A minibinder against a cyanobacterial ETS domain-containing protein

The target was a protein from Cyanobacteriota annotated as containing an ETS domain, and the sequence used may represent only one domain of it.

Target sequence: MYWYTITPLDVLLLRDAKPFSPGERAWAGSTFPPNGHTIAGALSALLDRSKNSYFKITGPFLSFAGDTLYLPRPLGFANSDPLIPISWSDNLTISKNHIFWDRLKPAPLAKTKPHKNRQNRENEAEEKNESKYRQYLPFKVILDYLNTGAINPCQWLVKHKGEDKPWQEEIRSHNAMKPGSKQVEDADGYFVEKAIRMLPGWSIAIGIDVDIPTPATLRLGGEGHRVMLEKCDDLGQQWQELQQKSEENFKQINKAIAYLVTPGIFERRHDNNQAICRSWPWEWKLAHTVNSNQKPGNLVSVATDRAIPISCRIQSKENTSIPAPQVFAVPAGSQYYLNKPDRLFQDRPDSPEYHQRWRKLGYSELLWINYKGE

The site combined short strands with neighbouring loops and helices, and offered exposed backbone, nonpolar side chains and several charged groups. The binder was a miniprotein of 68 residues.

Starting binder sequence: DDLLDYYEFKSGYNLLDESLDEEEIERVIAFLVKRFNAEDVERKDKDDFSYLDLYLPNGIELVFKARR

Folding the sequences together gives this model.
């Protein structure tokens, strides 16, 4: 596995799942950070590879200062406050009131500290009102999180510009031209699109199983925009340390948190070849009480966000580019609370190859945290 | 697919795919207060979502997220 930074030379045009239509006066959406299939497509063009060539990808992630790995924030935090399922709280034994939630549903998430009276809460809100929180966390903070199960509250505060959002969106207006003409079309020829500009010092970080000579330029996204590819072994060393600690945590038979660090695709095929994407890959602990045909699972609760539509293109039998079927991903940063560590179904030795397709493109990457108590 | 049926209020324990308008958020708040017997509730708005903090008896604080 070889590690690289990918640095835009200017802006990028990364379109969302919807087709862009010049005649609608609609904005062109953008997807950033780019996903593994988008980068794999750019690499295939650089290396002149066919549709049957596969890259194994880890990430993509972000980097700062050319050498520091950044991961998307874990969503099991409200700002800097860690959240756990109420059923994991010692306060549950005092409550004894299962009437506080429907036990046939995921356990609600609770803060680990007792709440304060209204006056103290109002004073604290005023003090925090102007604080900016990191939306991406550096390697050392994530490593400490894997080691201790906690993130020091001071580590949530932005320390370098862009840790809350390492890119800007730039709105661009365009007019469609009639073929062979310098004249602008009628009102239907007007359209708007969003371009992405990464902030100075920020790059995409990615692991690829192919040794690519660097420095190199490649095209990424629309309108021939180019990026610089550069090898960076420091990113590989950082990722290896995170993986080693994650594997140590996975082997312990304790309550565990699965931390999704790339978008998660948990696609399953059903009859008639229809794909259904799910927000979680494990069964609920009480699933068997709702459907007697299901076995009890390890899943207790989730901390997640709105699903991300994923659009990609594949080569047809005629070697032409055609759209792939639409799928949805769970956002990076999502956390899953389990009674004990459990493998993704895609990572089991007997998993069908079509379940592994998205995993090979970097989707559904997890790091494991042991829950060590309140 | 059985697990999807557990999210009947679109963001009861976490966010769903839909954005909620102000009337829908107020209905979610009212539902959560009743369901969990909350003593108080605090809404904290961010750019495109809100935290809903429920303060229960005995010091428990639940946190829900509502997409706007």
């Amino acid at each position: 596995m070889y590690w690289y930074t990918i640095t835009p030379l200017d802006v990028l045009l990364l379109r969302d799942a919807k087709p862009f239509s010049p005649g609608e006066r609609a904005w062109a959406g953008s997807t950033f950070p780019p996903n593994g299939h988008t980068i794999a497509g750019a690499l295939s063009a650089l290396l002149d590879r066919s549709k049957n060539s596969y890259f194994k990808i880890t990430g993509p992630f972000l980097s700062f200062a050319g050498d520091t790995l950044y991961l998307p924030r874990p969503l099991g935090f409200a700002n800097s406050d860690p959240l756990i399922p109420i059923s994991w709280s010692d306060n549950l034994t005092i409550s004894k009131n299962h009437i506080f939630w429907d036990r046939l549903k995921p356990a609600p998430l609770a803060k680990t500290k007792p709440h304060k009276n209204r006056q103290n809460r109002e004073n604290e809100a005023e003090e925090k009102n102007e604080s900016k929180y990191r939306q991406y966390l550096p390697f050392k903070v994530i490593l400490d999180y894997l080691n201790t199960g906690a993130i020091n509250p001071c580590q949530w505060l932005v320390k370098h510009k862009g840790e809350d959002k390492p890119w800007q969106e730039e709105i661009r207006s365009h007019n469609a031209m009639k073929p062979g003409s310098k004249q602008v079309e009628d009102a239907d020829g007007y359209f708007v699109e969003k371009a992405i500009r990464m902030l100075p010092g920020w790059s995409i970080a990615i692991g690829i199983d192919v040794d690519i000579p660097t420095p190199a330029t490649l095209r990424l996204g629309g309108e021939g925009h180019r990026v610089m590819l550069e090898k960076c072994d420091d990113l590989g060393q950082q990722w290896q340390e995170l993986q080693q600690k994650s594997e140590e945590n996975f082997k312990q038979i304790n309550k565990a948190i699965a931390y999704l660090v790339t978008p998660g695709i948990f696609e399953r095929r059903h009859d008639n070849n229809q794909a259904i994407c799910r927000s979680w890959p494990w069964e609920w602990k009480l699933a068997h009480t709702v459907n007697s045909n299901q076995k009890p699972g390890n899943l207790v609760s989730v901390a997640t966000d709105r699903a991300i539509p994923i659009s990609c293109r594949i080569q047809s039998k005629e070697n032409t580019s055609i759209p792939a079927p639409q799928v949805f991903a769970v956002p990076a940063g999502s956390q899953y609370y389990l009674n004990k560590p459990d493998r993704l179904f895609q990572d089991r030795p007997d998993s069908p190859e079509y379940h592994q397709r998205w995993r090979k493109l970097g989707y559904s990457e997890l790091l494991w945290i042991n829950y060590k108590g309140e | 697919d059985d697990l999807l049926d557990y999210y009947e209020f679109k963001s009861g324990y976490n966010l769903l795919d839909e954005s909620l308008d102000e009337e829908e958020i107020e209905r979610v708040i009212a539902f959560l207060v009743k369901r969990f017997n909350a003593e108080d509730v605090e809404r904290k708005d961010k750019d495109d979502f809100s935290y809903l903090d429920l303060y229960l008896p005995n010091g428990i604080e639940l946190v829900f997220k509502a997409r706007r």

At the outset, the binder's third strand lay alongside a target strand, with binder E61 and V63 making backbone hydrogen bonds to target K111 and L109, respectively. Binder F36 and L62 rested against target P108, while binder K65 and R67 formed salt bridges with target D305. Each variant was made from, and compared with, the best design so far, here called the template. All structures and effects were computed, and none was confirmed by experiment.

The first variant combined F36V, in the second helix, with G59W, in the third strand, and predicted binding was greatly reduced. F36 had lain against target P108, and G59 had only grazed target P114. The variant could not be placed reliably on the target, so its contacts were unknown. Valine may have been too short to replace the ring, or tryptophan too bulky for a glycine position.

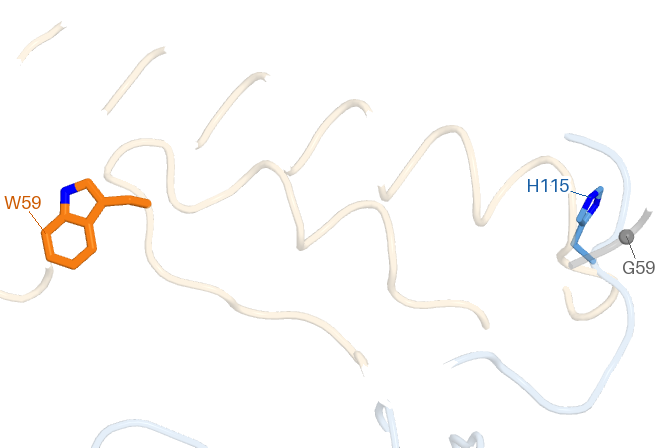
G59W is shown near target H115, with the variant laid onto the template's pose, the old side chain in gray, the new one in orange and the target in blue. Here and below, any dashes link polar atoms that lie close in one sampled model; the discussion ignores those that don't recur across predictions.

L3I, in the first helix, together with D53T, in the second strand, was predicted to be beneficial. Position 3 had no stable contact with the target before or after. D53 had formed a salt bridge with target K111, which threonine scarcely reached. Binder Y13 lost its contact with target P106, and binder K44 no longer sat near the like charge of target K111. Relief of that repulsion may have helped, as may threonine's preference for strands, although a contribution from L3I could not be excluded. Both edits were carried forward in the new template.

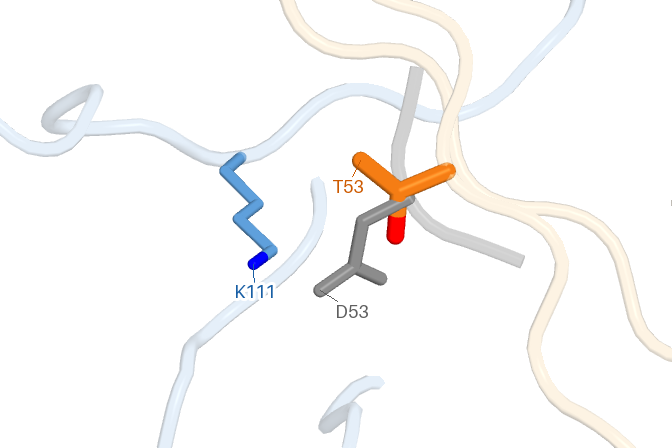
D53T is shown beside target K111.

D45N and K46N, in the first strand and the loop after it, were predicted to weaken binding. Position 45 went from no regular contact to a glancing one with target N129. N46 kept the lysine's hydrogen bond to target N79 but no longer lay against target E130, perhaps because it was shorter. Binder K44 and D48 gained contacts with target A125 and Q135, respectively, which apparently did not offset losses that included the salt bridge from binder K65 to target D305. The template was retained.

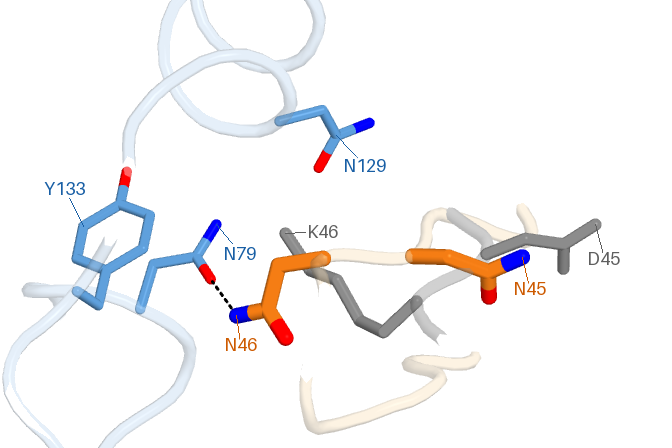
K46N and D45N are shown with target N79, N129 and Y133, with the template laid onto the variant's pose.

A variant with the loop edits Y13F and N58I was predicted to be strongly deleterious. Neither ring at position 13 engaged the target consistently. N58 had nestled against target S95 and hydrogen-bonded to it, whereas isoleucine, with no polar side-chain group, only brushed it. The binder shifted, gaining contacts with target R121 and A125 but losing polar links from its S19, K46 and K65 to target R306, N79 and D305. The local changes pointed toward N58I without isolating it, and neither edit was kept.

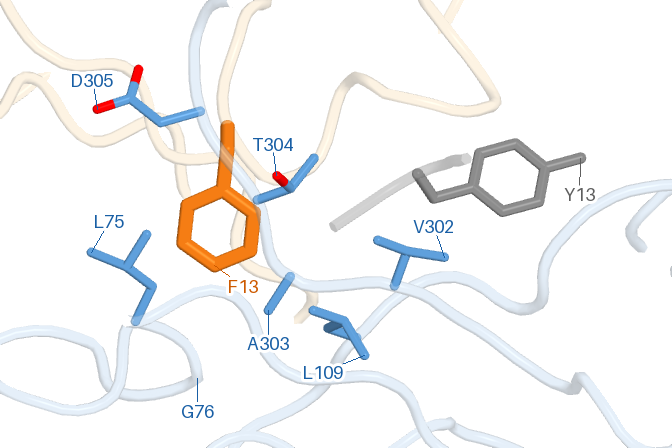
Y13F is shown among target L75, G76, L109 and V302 to D305, with the template laid onto the variant's pose.

With Y55F, in the second strand, and N58S, predicted binding was reduced. Phenylalanine lay against target R121 as tyrosine had. Serine still made a hydrogen bond, but to target N97 in place of S95. New contacts from binder R35 to the backbone of target F100, and from binder F49 to target D305, did not rescue the variant. Either the loop's change of partner or the missing tyrosine hydroxyl could have been responsible, and the template stood.

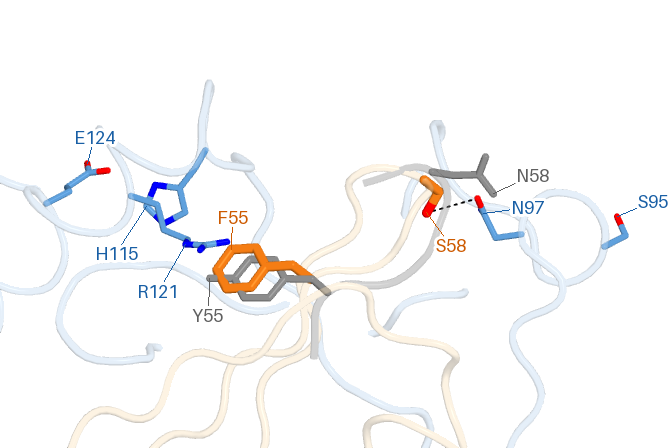
Y55F and N58S are shown with target S95, N97, H115, R121 and E124.

L15R, in the loop after the first helix, and D45E were together predicted to be very harmful. Neither original residue held a persistent target contact in this template, and the variant gave no trustworthy pose, so contacts did not explain the result. L15 had lain against target D305 and R306 in the starting design, making repulsion between the new arginine and R306 one possibility. Both edits were dropped.

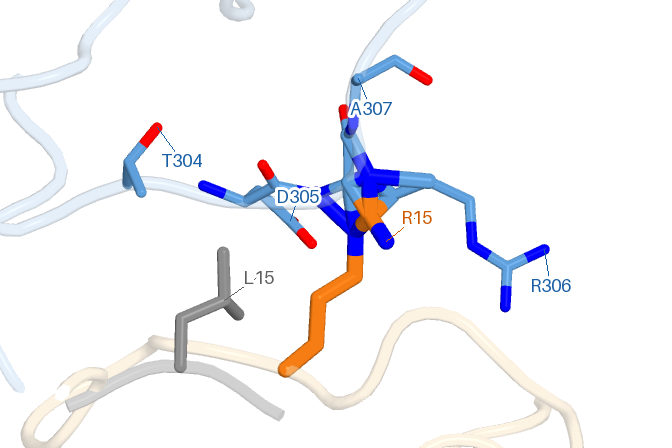
L15R is shown beside target T304, D305, R306 and A307.

The loop edits K10L and N58L were predicted to weaken binding greatly and were not kept. Position 10 lost a faint contact with target S279, and L58 barely met target S95, with no hydrogen bond. As in the N58I variant, the binder moved, and its S19 and K46 lost their hydrogen bonds to target R306 and N79. The recurrence suggested that position 58 was ill suited to a branched hydrocarbon, though each variant carried a second edit.

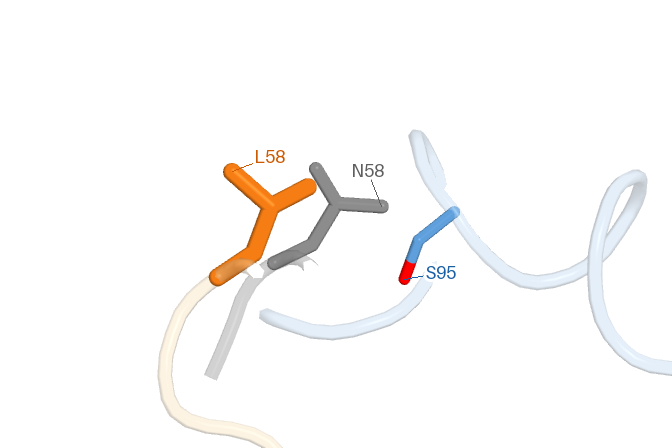
N58L is shown next to target S95.

Predicted binding fell sharply with Y55K and L62G. Y55 had leaned on target R121, and L62, in the third strand, had covered target P108 and A110. No dependable pose emerged for the variant. Lysine would have brought a positive charge toward an arginine, while glycine would have removed nonpolar surface and loosened the pairing strand. Either might have sufficed, and the template stayed as it was.

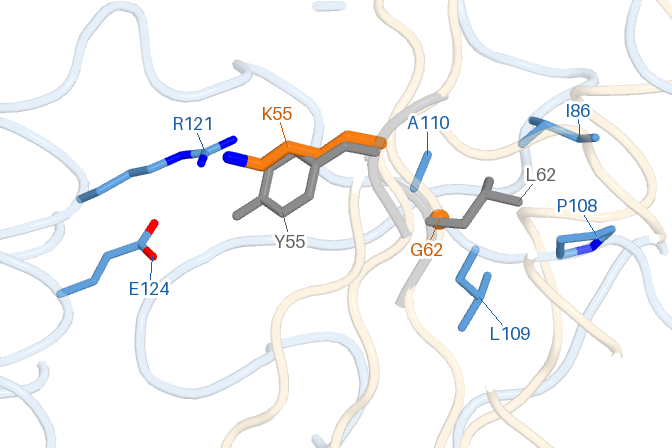
L62G and Y55K are shown with target I86, P108, L109, A110, R121 and E124, with the variant laid onto the template's pose.

The loop edits N14T and K46Q were predicted to strengthen binding. N14 had lacked a stable partner, but T14 hydrogen-bonded to the backbone of target T304, and its neighbour Y13 gained a hydrogen bond to the backbone of target L75. Q46 stayed against target E130 while giving up the hydrogen bond to target N79. Threonine, branched and bearing a hydroxyl, may have settled its loop onto the target, although the two edits' shares could not be separated. This variant became the template.

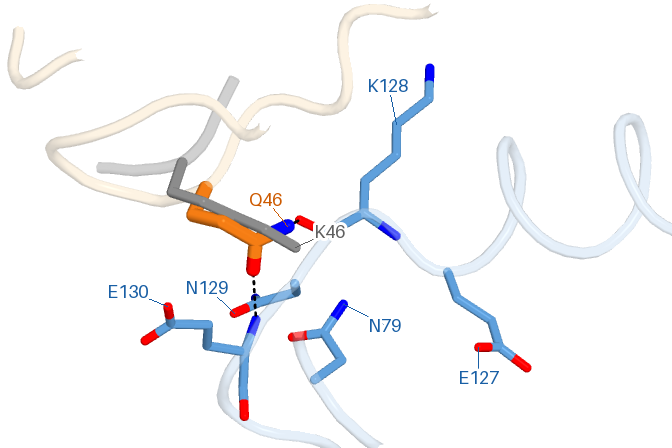
K46Q is shown with target N79 and E127 to E130.

R35G, in the second helix, combined with T53Y was predicted to be harmful. R35 had skimmed target F100, W101 and D102, and glycine retained only a trace of contact with F100. Y53 pressed against target K111 where threonine had hardly touched it. However, binder E61 lost contact with target P114, and binder K10 lost a hydrogen bond to the backbone of target D305. The ring may have crowded the neighbouring strand, or glycine may have destabilized the helix. Neither edit was adopted.

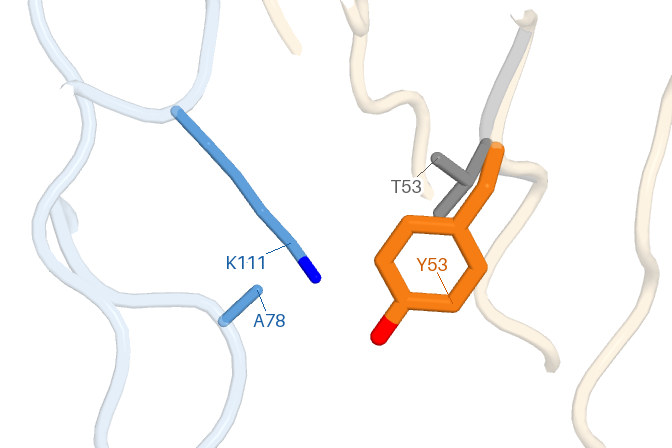
T53Y is shown with target A78 and K111.

Y13P with Q46Y reduced predicted binding. In this template, Y13 sat among target L75, L83, L109 and A303. Proline reached only the latter two and lost the hydrogen bond to L75. Nearby, binder K10, S11 and G12 lost contacts with target D305, V302 and L109, respectively. Y46 stayed against target E130 and restored a hydrogen bond to target N79, so disruption of the loop by proline seemed the likelier cause. The template was retained.

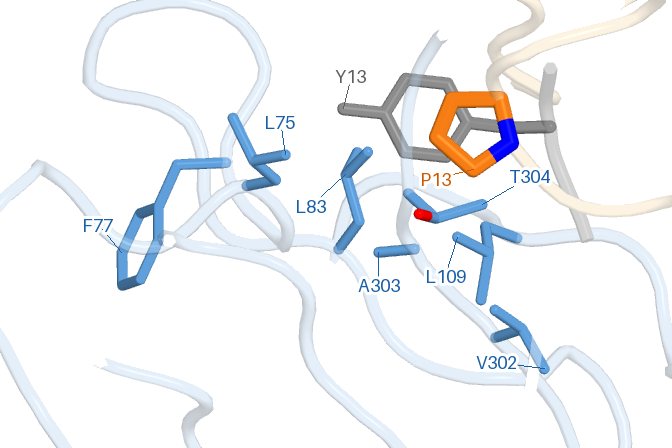
Y13P is shown among target L75, F77, L83, L109, V302, A303 and T304.

E18P, in a loop, and R67Y, in the third strand, were predicted to be deleterious. Position 18 remained at the fringe of target R306. Y67 kept contact with R306 and removed a pairing of like charges, but replaced the salt bridge to target D305 with a hydrogen bond. Binder Y13 and T14 gained contacts, while binder K10, S11 and G12 again lost theirs with target D305, V302 and L109. The lost salt bridge or the rearranged loop may have outweighed the gains, and the variant was set aside.

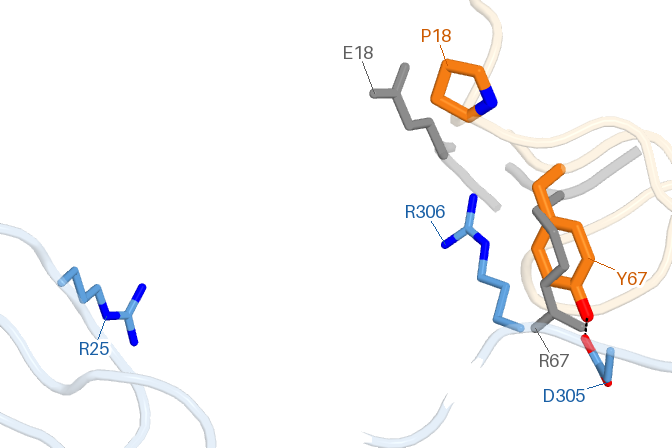
R67Y and E18P are shown with target R25, D305 and R306.

For F36Y with R67K, predicted binding was greatly reduced. F36 had touched both target I99 and P108, whereas tyrosine touched only I99. K67 preserved the salt bridge to target D305 and the contact with target R306, though it no longer packed against D305. Binder K10 and G12 lost their hydrogen bonds to the backbone of target D305 and L109. A hydroxyl fitting poorly into a nonpolar patch was a plausible cause, but R67K could also have contributed. Neither edit was kept.

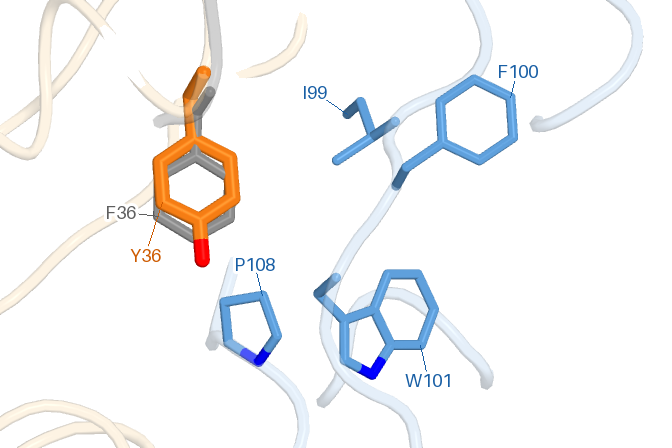
F36Y is shown with target I99, F100, W101 and P108.

The best design overall carried L3I, N14T, K46Q and D53T. Its predicted binding was greatly improved over the start, and its interface was modelled with confidence.

Final binder sequence: DDILDYYEFKSGYTLLDESLDEEEIERVIAFLVKRFNAEDVERKDQDDFSYLTLYLPNGIELVFKARR

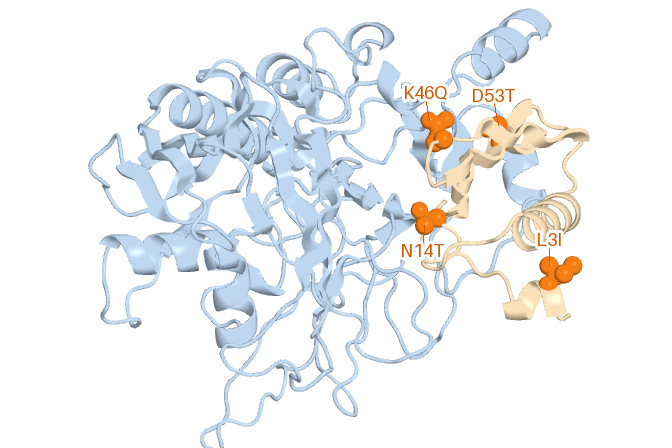
The final complex is shown with the target in pale blue, the binder in pale orange and the side chains that differ from the start as orange spheres.

Against this target, the predictions favored a binder whose E61 and V63 paired with the backbone of target K111 and L109, with phenylalanine at 36 and leucine at 62 covering target P108. They also favored a closely fitted loop, in which binder K10, G12, Y13 and T14 hydrogen-bonded to target backbone and the Y13 ring lay among the target's leucines. Complementary charges surrounded this core: binder K65 and R67 met target D305, and binder E8, D40 and E61 met target K105, R121 and K111.

Elsewhere on the binder, the predictions favored a small neutral threonine at 53, glutamine at 46 against target E130, tyrosine at 55 against target R121, and asparagine at 58, which finally lay against target H98 rather than S95. They disfavored variants with a smaller or hydroxylated residue at 36, a hydrophobic one at 58, proline at 13, glycine at 62, a new positive charge at 15 or 55, or a replacement for R67. Because every edit was made as one of a pair, each of these single-position preferences remained an inference.